Target, a fibronectin-binding protein from Rhodobacterales: MTHPFPTRREVLGSLLAAAVFAGAAAAQSISGSYRAEGRNPDGSTYSGTVQINDNGGVVEMNWQVGAQAYAGTGTRNGDVVWVDWGDTYPVVYVRMPSGELHGTWSNGRALERLIP

Starting nanobody, numbered sequentially along the chain: QVQLVESGGGSVQAGGSLRLSCAASGSISSIKMYGWFRQAPGKEREGVAALSTRSGNTYYADSVKGRFTVSLDNAKNTVYLQMNSLKPEDTALYYCAAYREFYLGLGFTGKPDYWGQGTQVTVSA

The predicted pose of the binder on its target:
């Protein structure tokens, strides 16, 4: 005489939701339009916009600051973005949990924040 | 160790054109931007135009945009300001300036490291 064991309920819960949220934030492309707010080496401020194309970590950036346009190319490795924009020194950003990019240029003497 | 010498100023009727020159000499390899400033009598000195030596990007004050063009001749180390469609309010002493740092958005509003002596532009009605 065999004793039947109850069958376990199938787990229908979304285990993917928590993992997807964490993974999506870390792996997500930074493509989009951003507001730029920055500080020059002497502390004077500027504002503008930037368009970012991020194709698998190969990035293109196009700034509009006042009447002037700038272009740069670079790479994203995880949350770090390194862009050659034509100066000796690159601009480097870190992606914040908020989705903002916080960066420096002019060998650390200048700052820029990108706000989606 | 950078010298800037302006020339090309003068008198012209409204609607006319002038081309200013700024010959740069000395340790000019350190220069990252050039600028043109102007000062009218009784007014503060204001930025007019600027140029990045690396990228060639140019900046203009709203009051001159579309009328003035800044350019650089690397072979002659000379910065030009082509001024078209001149107005009486363009009357001022025009200065060439040079920077050892880049300034975004406000490229001609940073603090220049070197100044020329200025050249007078007078626009009559």
């Amino acid at each position: 005489m065999t004793h039947p064991f109850p069958t376990r309920r199938e787990v229908l819960g979304s285990l993917l939701a928590a993992a997807v949220f964490a993974g999506a934030a870390a792996a997500q492309s930074i493509s989009g339009s951003y507001r730029a707010e920055g500080r020059n080496p002497d502390g004077s401020t500027y504002s503008g916009t930037v368009q970012i194309n991020d194709n698998g970590g190969v990035v293109e950036m196009n700034w509009q600051v006042g009447a002037q346009a700038y272009a740069g190319t670079g790479t994203r490795n995880g949350d770090v973005v390194w862009v050659d924009w034509g100066d000796t020194y690159p601009v480097v950003y870190v992606r914040m949990p908020s989705g903002e990019l916080h960066g420096t240029w002019s060998n650390g003497r200048a700052l820029e924040r990108l706000i989606p | 160790q950078v010298q800037l010498v302006e020339s090309g100023g003068g008198s012209v009727q409204a609607g006319g054109s002038l081309r200013l020159s700024c010959a740069a000499s000395g340790s000019i390899s350190s220069i990252k931007m050039y600028g043109w400033f102007r000062q009218a009598p009784g007014k503060e000195r204001e930025g007019v135009a600027a140029l990045s030596t690396r990228s060639g990007n140019t900046y203009y004050a709203d009051s001159v945009k579309g009328r003035f063009t800044v350019s650089l001749d690397n072979a002659k180390n000379t910065v030009y300001l082509q001024m078209n469609s001149l107005k009486p309010e363009d009357t001022a002493l025009y200065y060439c300036a040079a920077y050892r740092e880049f300034y975004l958005g406000l490229g001609f509003t940073g603090k220049p490291d070197y100044w020329g002596q200025g050249t007078q532009v007078t626009v009559s009605a």

Every structure and binding effect described here was predicted by computation, not measured.

## Design 1: positions 54, 57 and 105

Together, R54->H, N57->T and G105->V were computed to be unfavorable against the starting nanobody. In CDR2, R54 had rested on target G86 and hydrogen-bonded to target T88, while N57 had engaged the target's A69 backbone and Y70. G105 in CDR3 had only grazed target Y46 and V65. The variant could not be placed reliably, so no single swap could be blamed.

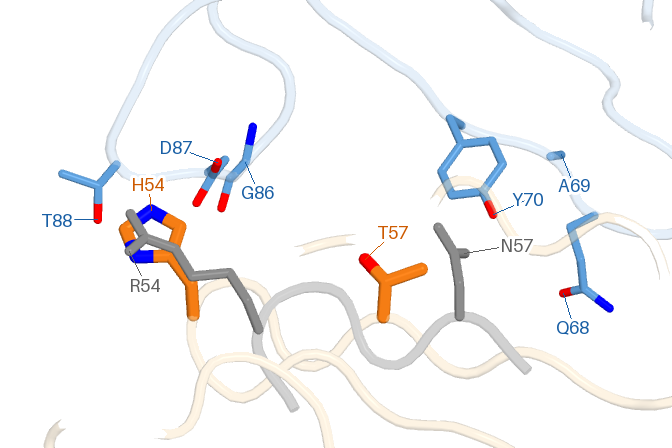
R54->H and N57->T, with old side chains in gray, new ones in orange, and target residues including A69, Y70, G86 and T88 in blue. Here and below, any dashes link polar atoms that lie close in one sampled model; the text follows the consensus of the predictions, so the two can differ.

## Design 2: position 103

The CDR3 swap Y103->F was computed to be unfavorable. The tyrosine had lain against target N40 and D42. Phenylalanine removed only the hydroxyl, but with no dependable model of the new complex, the contacts did not explain the cost.

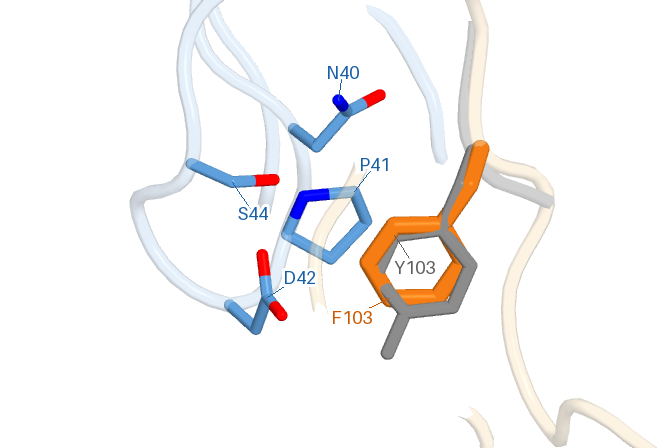
Y103->F beside target N40, P41, D42 and S44.

## Design 3: position 105

For G105->R, the computed effect was unfavorable. The glycine had sat at the edge of target Y46 and V65, and the arginine's position was uncertain. Since valine had also appeared here in an unfavorable design, this part of CDR3 may have needed glycine's small size or backbone freedom.

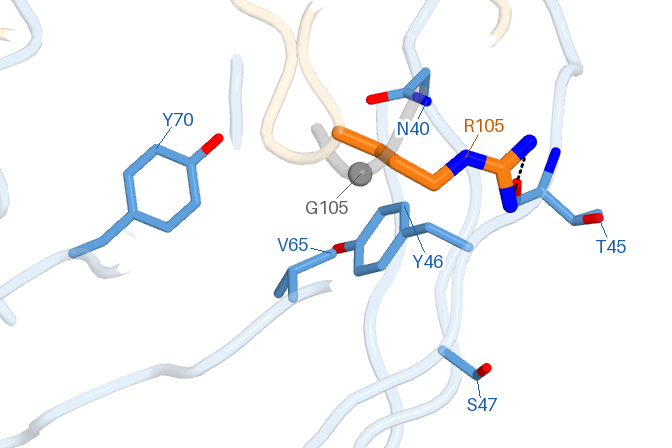
G105->R near target Y46, V65 and Y70.

## Design 4: position 57

N57->L in CDR2 came out as unfavorable in the computation. Asparagine had hydrogen-bonded to the backbone of target A69 and leaned on target Y70. A leucine side chain cannot make that bond, which offered a plausible explanation, although no trustworthy structure emerged to support it.

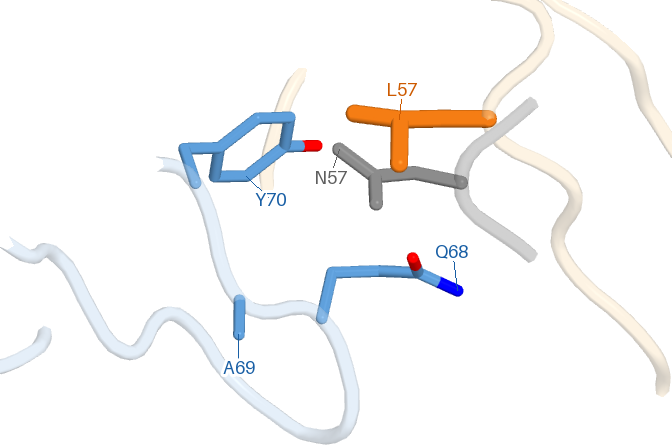
N57->L next to target Q68, A69 and Y70.

## Design 5: position 110

G110->L was computed to be unfavorable, leaving the starting nanobody as the current lead. This CDR3 glycine had merely brushed target D42, and the variant had no well-defined binding mode. With so little direct contact to lose, crowding or a changed loop shape seemed the likelier cause.

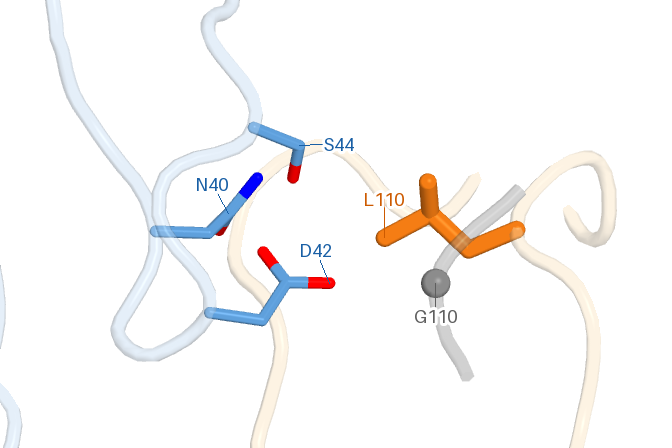
G110->L near target N40, D42 and S44.

## Design 6: positions 59 and 102

Pairing Y59->H with F102->I was computed to be favorable, and this design became the current lead. In CDR2, histidine kept the tyrosine's contact with target Q68 and added target A67. In CDR3, isoleucine retained the phenylalanine's packing against target W85 and D87 and also reached target W105.

Hydrogen bonds appeared elsewhere too, from binder S52 to target Y70 and from the backbone of binder Y103 to target Q68. The smaller side chains may have let the loops settle closer, but their contributions were not separated.

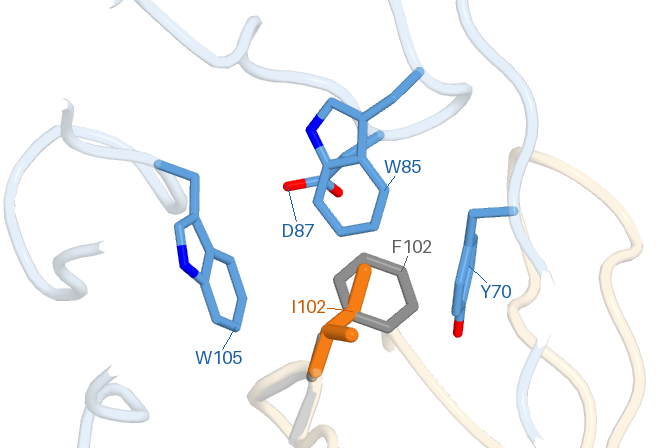
F102->I among target Y70, W85, D87 and W105.

## Design 7: positions 59 and 104

The reversion H59->Y, combined with L104->P, was computed to be strongly unfavorable. H59 had touched target A67 and Q68. L104 in CDR3 had nestled against target Y46, Y70 and W105, with its backbone hydrogen-bonded to target N40.

No reliable complex was predicted. Proline was the main suspect, because it restricts the backbone, lacks an amide hydrogen and has less reach than leucine, whereas the starting nanobody had already accommodated Y59.

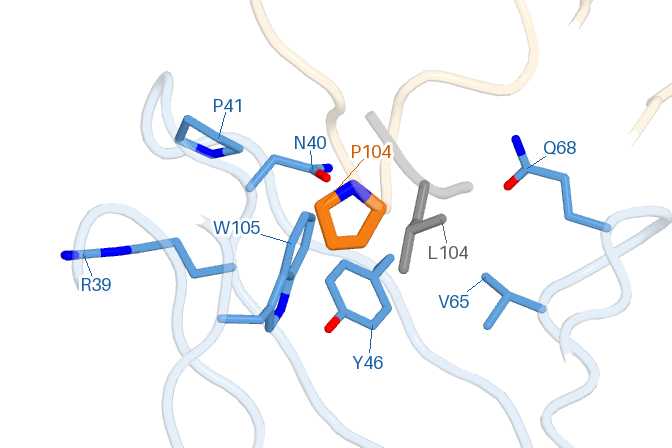
L104->P, with the variant overlaid on the earlier design's pose, near target N40, Y46 and W105.

## Design 8: positions 54, 104 and 109

A strongly unfavorable result was computed for R54->F, L104->G and T109->S. In the current lead, R54 had lain along target G86, D87 and T88 and hydrogen-bonded to the D87 backbone, while binder T109 had only skimmed target N40 and S44.

Phenylalanine removed the arginine's hydrogen-bonding group, and glycine removed the side chain facing target Y46, Y70 and W105. Either loss could have mattered, but the variant's placement was too uncertain to tell.

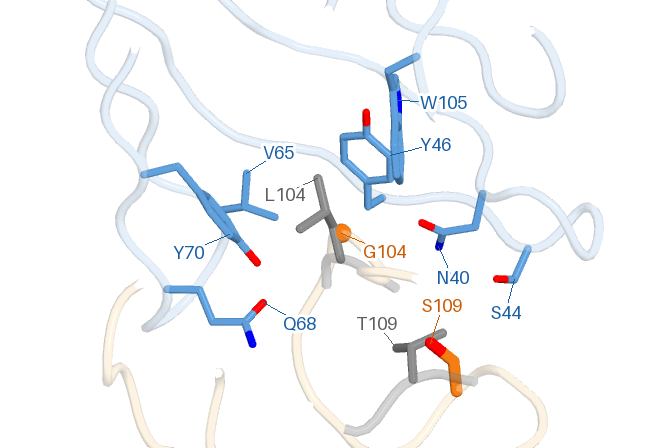
L104->G and T109->S with target N40, S44, Y46, Y70 and W105.

## Design 9: positions 32 and 54

K32->Q with R54->T was computed to be unfavorable. K32 in CDR1 had sat near the like charge of target R109, and glutamine removed that pairing while making only faint contact with target D87 and T88. T54 hydrogen-bonded to the target G86 backbone and touched target D87, but lacked the arginine's contact with T88.

Binder S52, E101 and Y103 also lost their hydrogen bonds to target Y70, S106 and Q68, respectively. Any relief of repulsion was apparently outweighed.

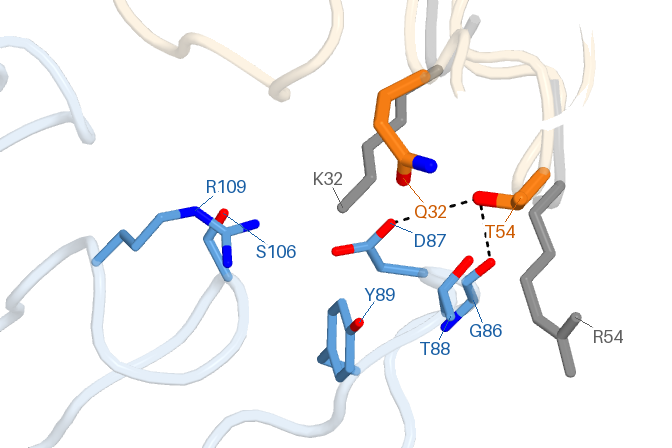
R54->T and K32->Q near target G86, D87, T88 and R109.

## Design 10: positions 52, 103 and 106

The combination of S52->R, Y103->L and L106->Q was computed to be strongly favorable and was carried forward as the current lead. In CDR2, R52 traded the serine's hydrogen bond to target Y70 for packing against target W85 and a bond to its backbone. In CDR3, L103 stayed against target N40 and D42 but lost the backbone bond to target Q68. Q106 hydrogen-bonded to target S44, where leucine had made no lasting contact.

The nanobody also shifted on the target. Its R54 formed a salt bridge with target D84, its H59 hydrogen-bonded to target Q68, and its K32 met target D87. Meanwhile, binder I102 left target D87, and binder G105 lost a backbone bond to target Q68. The gain may have reflected this reseating as much as any one swap.

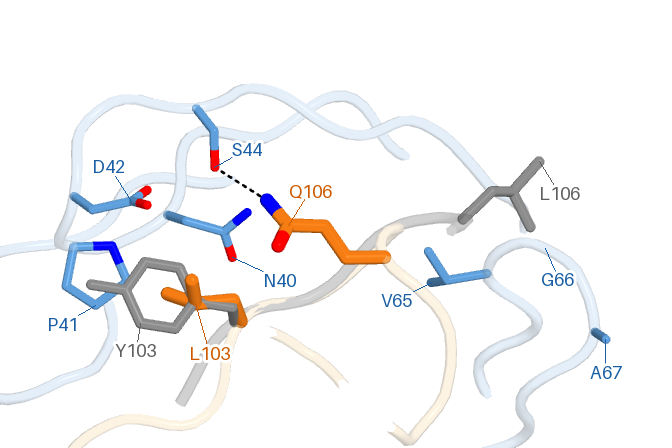
Y103->L and L106->Q near target N40, D42, S44 and V65.

## Design 11: positions 52 and 103

Introducing R52->Y and L103->G was computed to be strongly unfavorable. The swaps removed the arginine that had engaged target W85 and the leucine that had covered target N40 and D42, and no convincing arrangement was found. Glycine plausibly left a gap and loosened CDR3, though the tyrosine's share of the damage remained unknown.

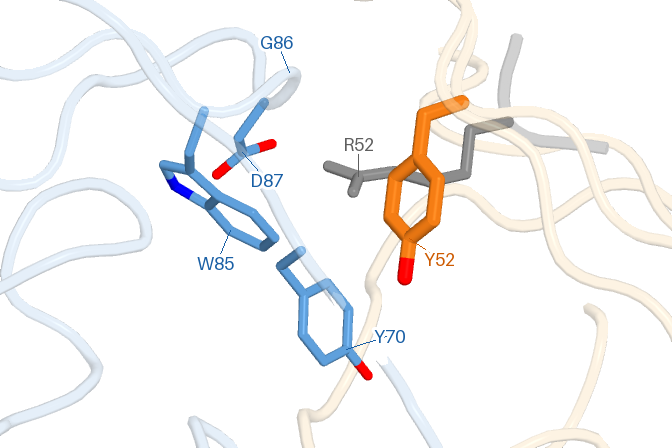
R52->Y beside target Y70, W85, G86 and D87.

## Design 12: position 52

On its own, R52->W was computed to be favorable, making this the current lead. Tryptophan gave up the arginine's hydrogen bond to the target W85 backbone but spread across target Y70, W85, G86 and D87. Its broad ring probably suited this surface of aromatic side chains and loop backbone.

Nearby, binder R54 gained contact with target T88 and binder H59 with target Y70, while binder I102 moved from target W85 to D87.

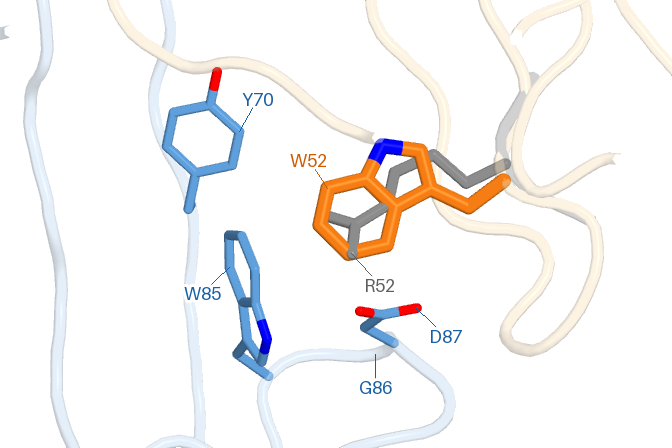
R52->W with target Y70, W85, G86 and D87.

## Design 13: positions 59 and 104

H59->Y plus L104->R had an unfavorable computed effect. Y59 lay against target A69 and Y70 without the histidine's hydrogen bond to target Q68. R104 preserved the leucine's backbone bond to target N40 and its aromatic contacts, adding target W63 and a salt bridge to target E112. Binder W52 lost target Y70 but bonded to the target W85 backbone.

Burying a charge among aromatic rings may have cost more than the salt bridge returned, although the swap at position 59 could also have been responsible.

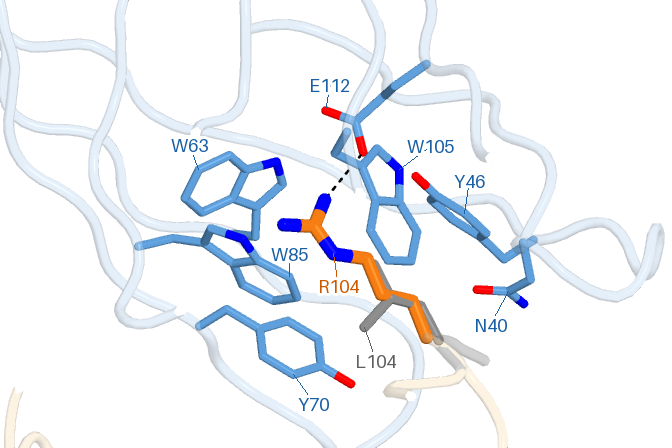
L104->R among target Y46, W63, Y70, W85, W105 and E112.

## Design 14: positions 52, 104 and 107

Taken together, W52->L, L104->M and G107->V were computed to be unfavorable. M104 kept the leucine's contacts and reached target W63. Farther along CDR3, V107 met target Q68 where glycine had made no consistent contact, and binder G105 gained backbone bonds to target Q68 and Y70.

CDR2, however, lost ground. L52 scarcely reached target W85, binder R54 stopped packing against target D87 and T88, and binder S55 left target G86. Those losses probably outweighed the CDR3 additions, so methionine's own merit stayed unresolved.

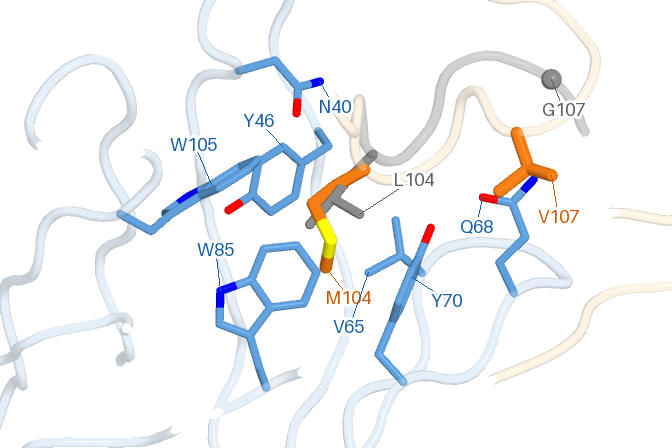
L104->M and G107->V near target Y46, Q68, Y70, W85 and W105.

## Design 15: positions 54 and 57

The CDR2 swaps R54->P and N57->S were computed to be strongly unfavorable. Proline still touched target G86 and D87, but lost the arginine's salt bridge to target D84 and its hydrogen bonds to the G86 and D87 backbone. Serine found no stable partner, whereas asparagine had bonded to the target W85 backbone.

Binder K32 also moved away from target D87 and R109, and binder W52 from target G86. Losing the polar links to this acidic stretch was the likely cause.

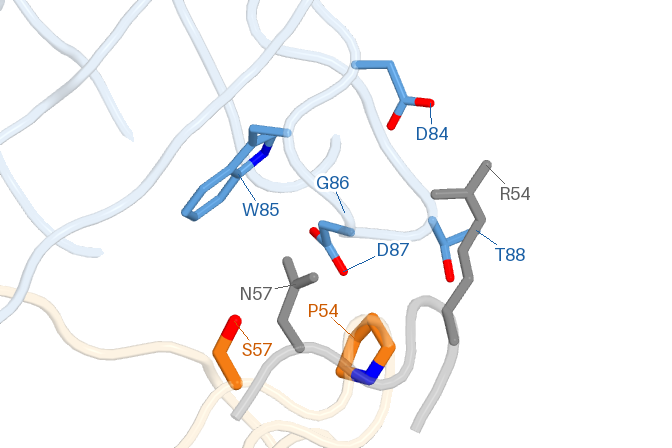
R54->P and N57->S along target D84, W85, G86, D87 and T88.

## Design 16: position 101

E101->D was computed to be roughly neutral, and the current lead kept its glutamate. Both acids at this CDR3 position rested on target P41 and formed a salt bridge with target R109, suggesting that the site tolerated a shorter side chain of the same charge.

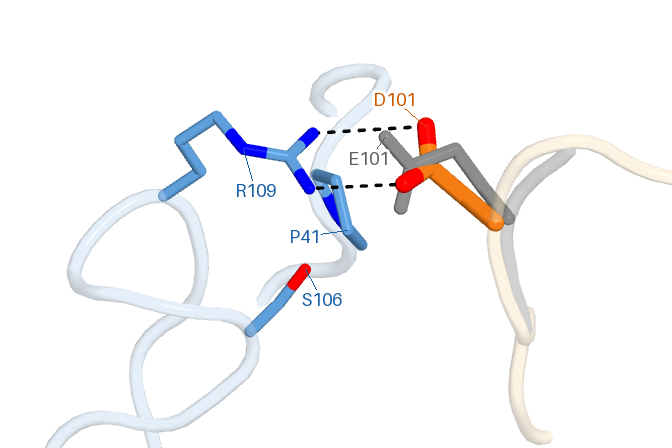
E101->D beside target P41, S106 and R109.

## What the predictions favored

Design 12 was the best overall, computed to be strongly favorable relative to the start. It carried S52->W, Y59->H, F102->I, Y103->L and L106->Q, and its interface was predicted with confidence.

Its sequence: QVQLVESGGGSVQAGGSLRLSCAASGSISSIKMYGWFRQAPGKEREGVAALWTRSGNTHYADSVKGRFTVSLDNAKNTVYLQMNSLKPEDTALYYCAAYREILLGQGFTGKPDYWGQGTQVTVSA

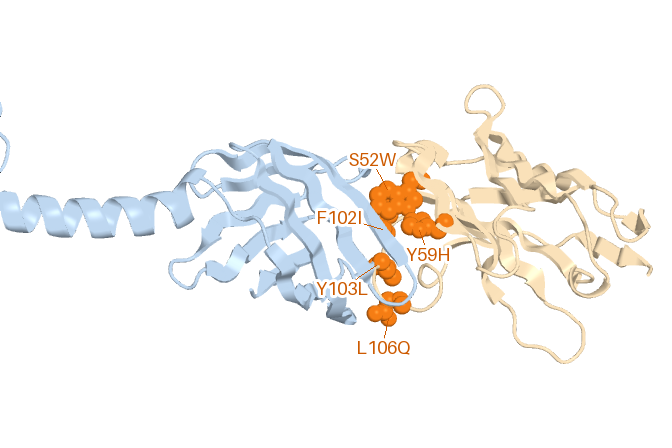
The whole final complex, with the target in pale blue, the binder in pale orange and side chains that differ from the start as orange spheres.

In CDR2, the predictions favored a broad aromatic side chain at binder position 52, covering target Y70 and W85 through D87. Tryptophan there was the only improvement isolated by a single swap. Around it, the best design used a long, positive R54 for target D84 and the adjoining backbone, with hydrogen-bonding N57 and H59 for the target's W85 backbone and Q68.

In CDR3, they favored a hydrophobic L104 against target Y46, Y70, W85 and W105, with its backbone bonded to target N40. An acid at binder position 101 paired with target R109. Aliphatic I102 and L103 covered the target's D87 and its N40 and D42, respectively, while polar Q106 ended up bonded to the target T45 backbone. Like H59, these three binder residues arrived in combined swaps, so their individual value was less certain.

The predictions argued against large side chains in place of binder G105 or G110, leucine at 57 and phenylalanine at 103, at least in the starting nanobody. Every design that replaced binder R54 or L104 was also unfavorable, though each carried other swaps. The largest predicted losses all included proline or glycine at binder position 54, 103 or 104.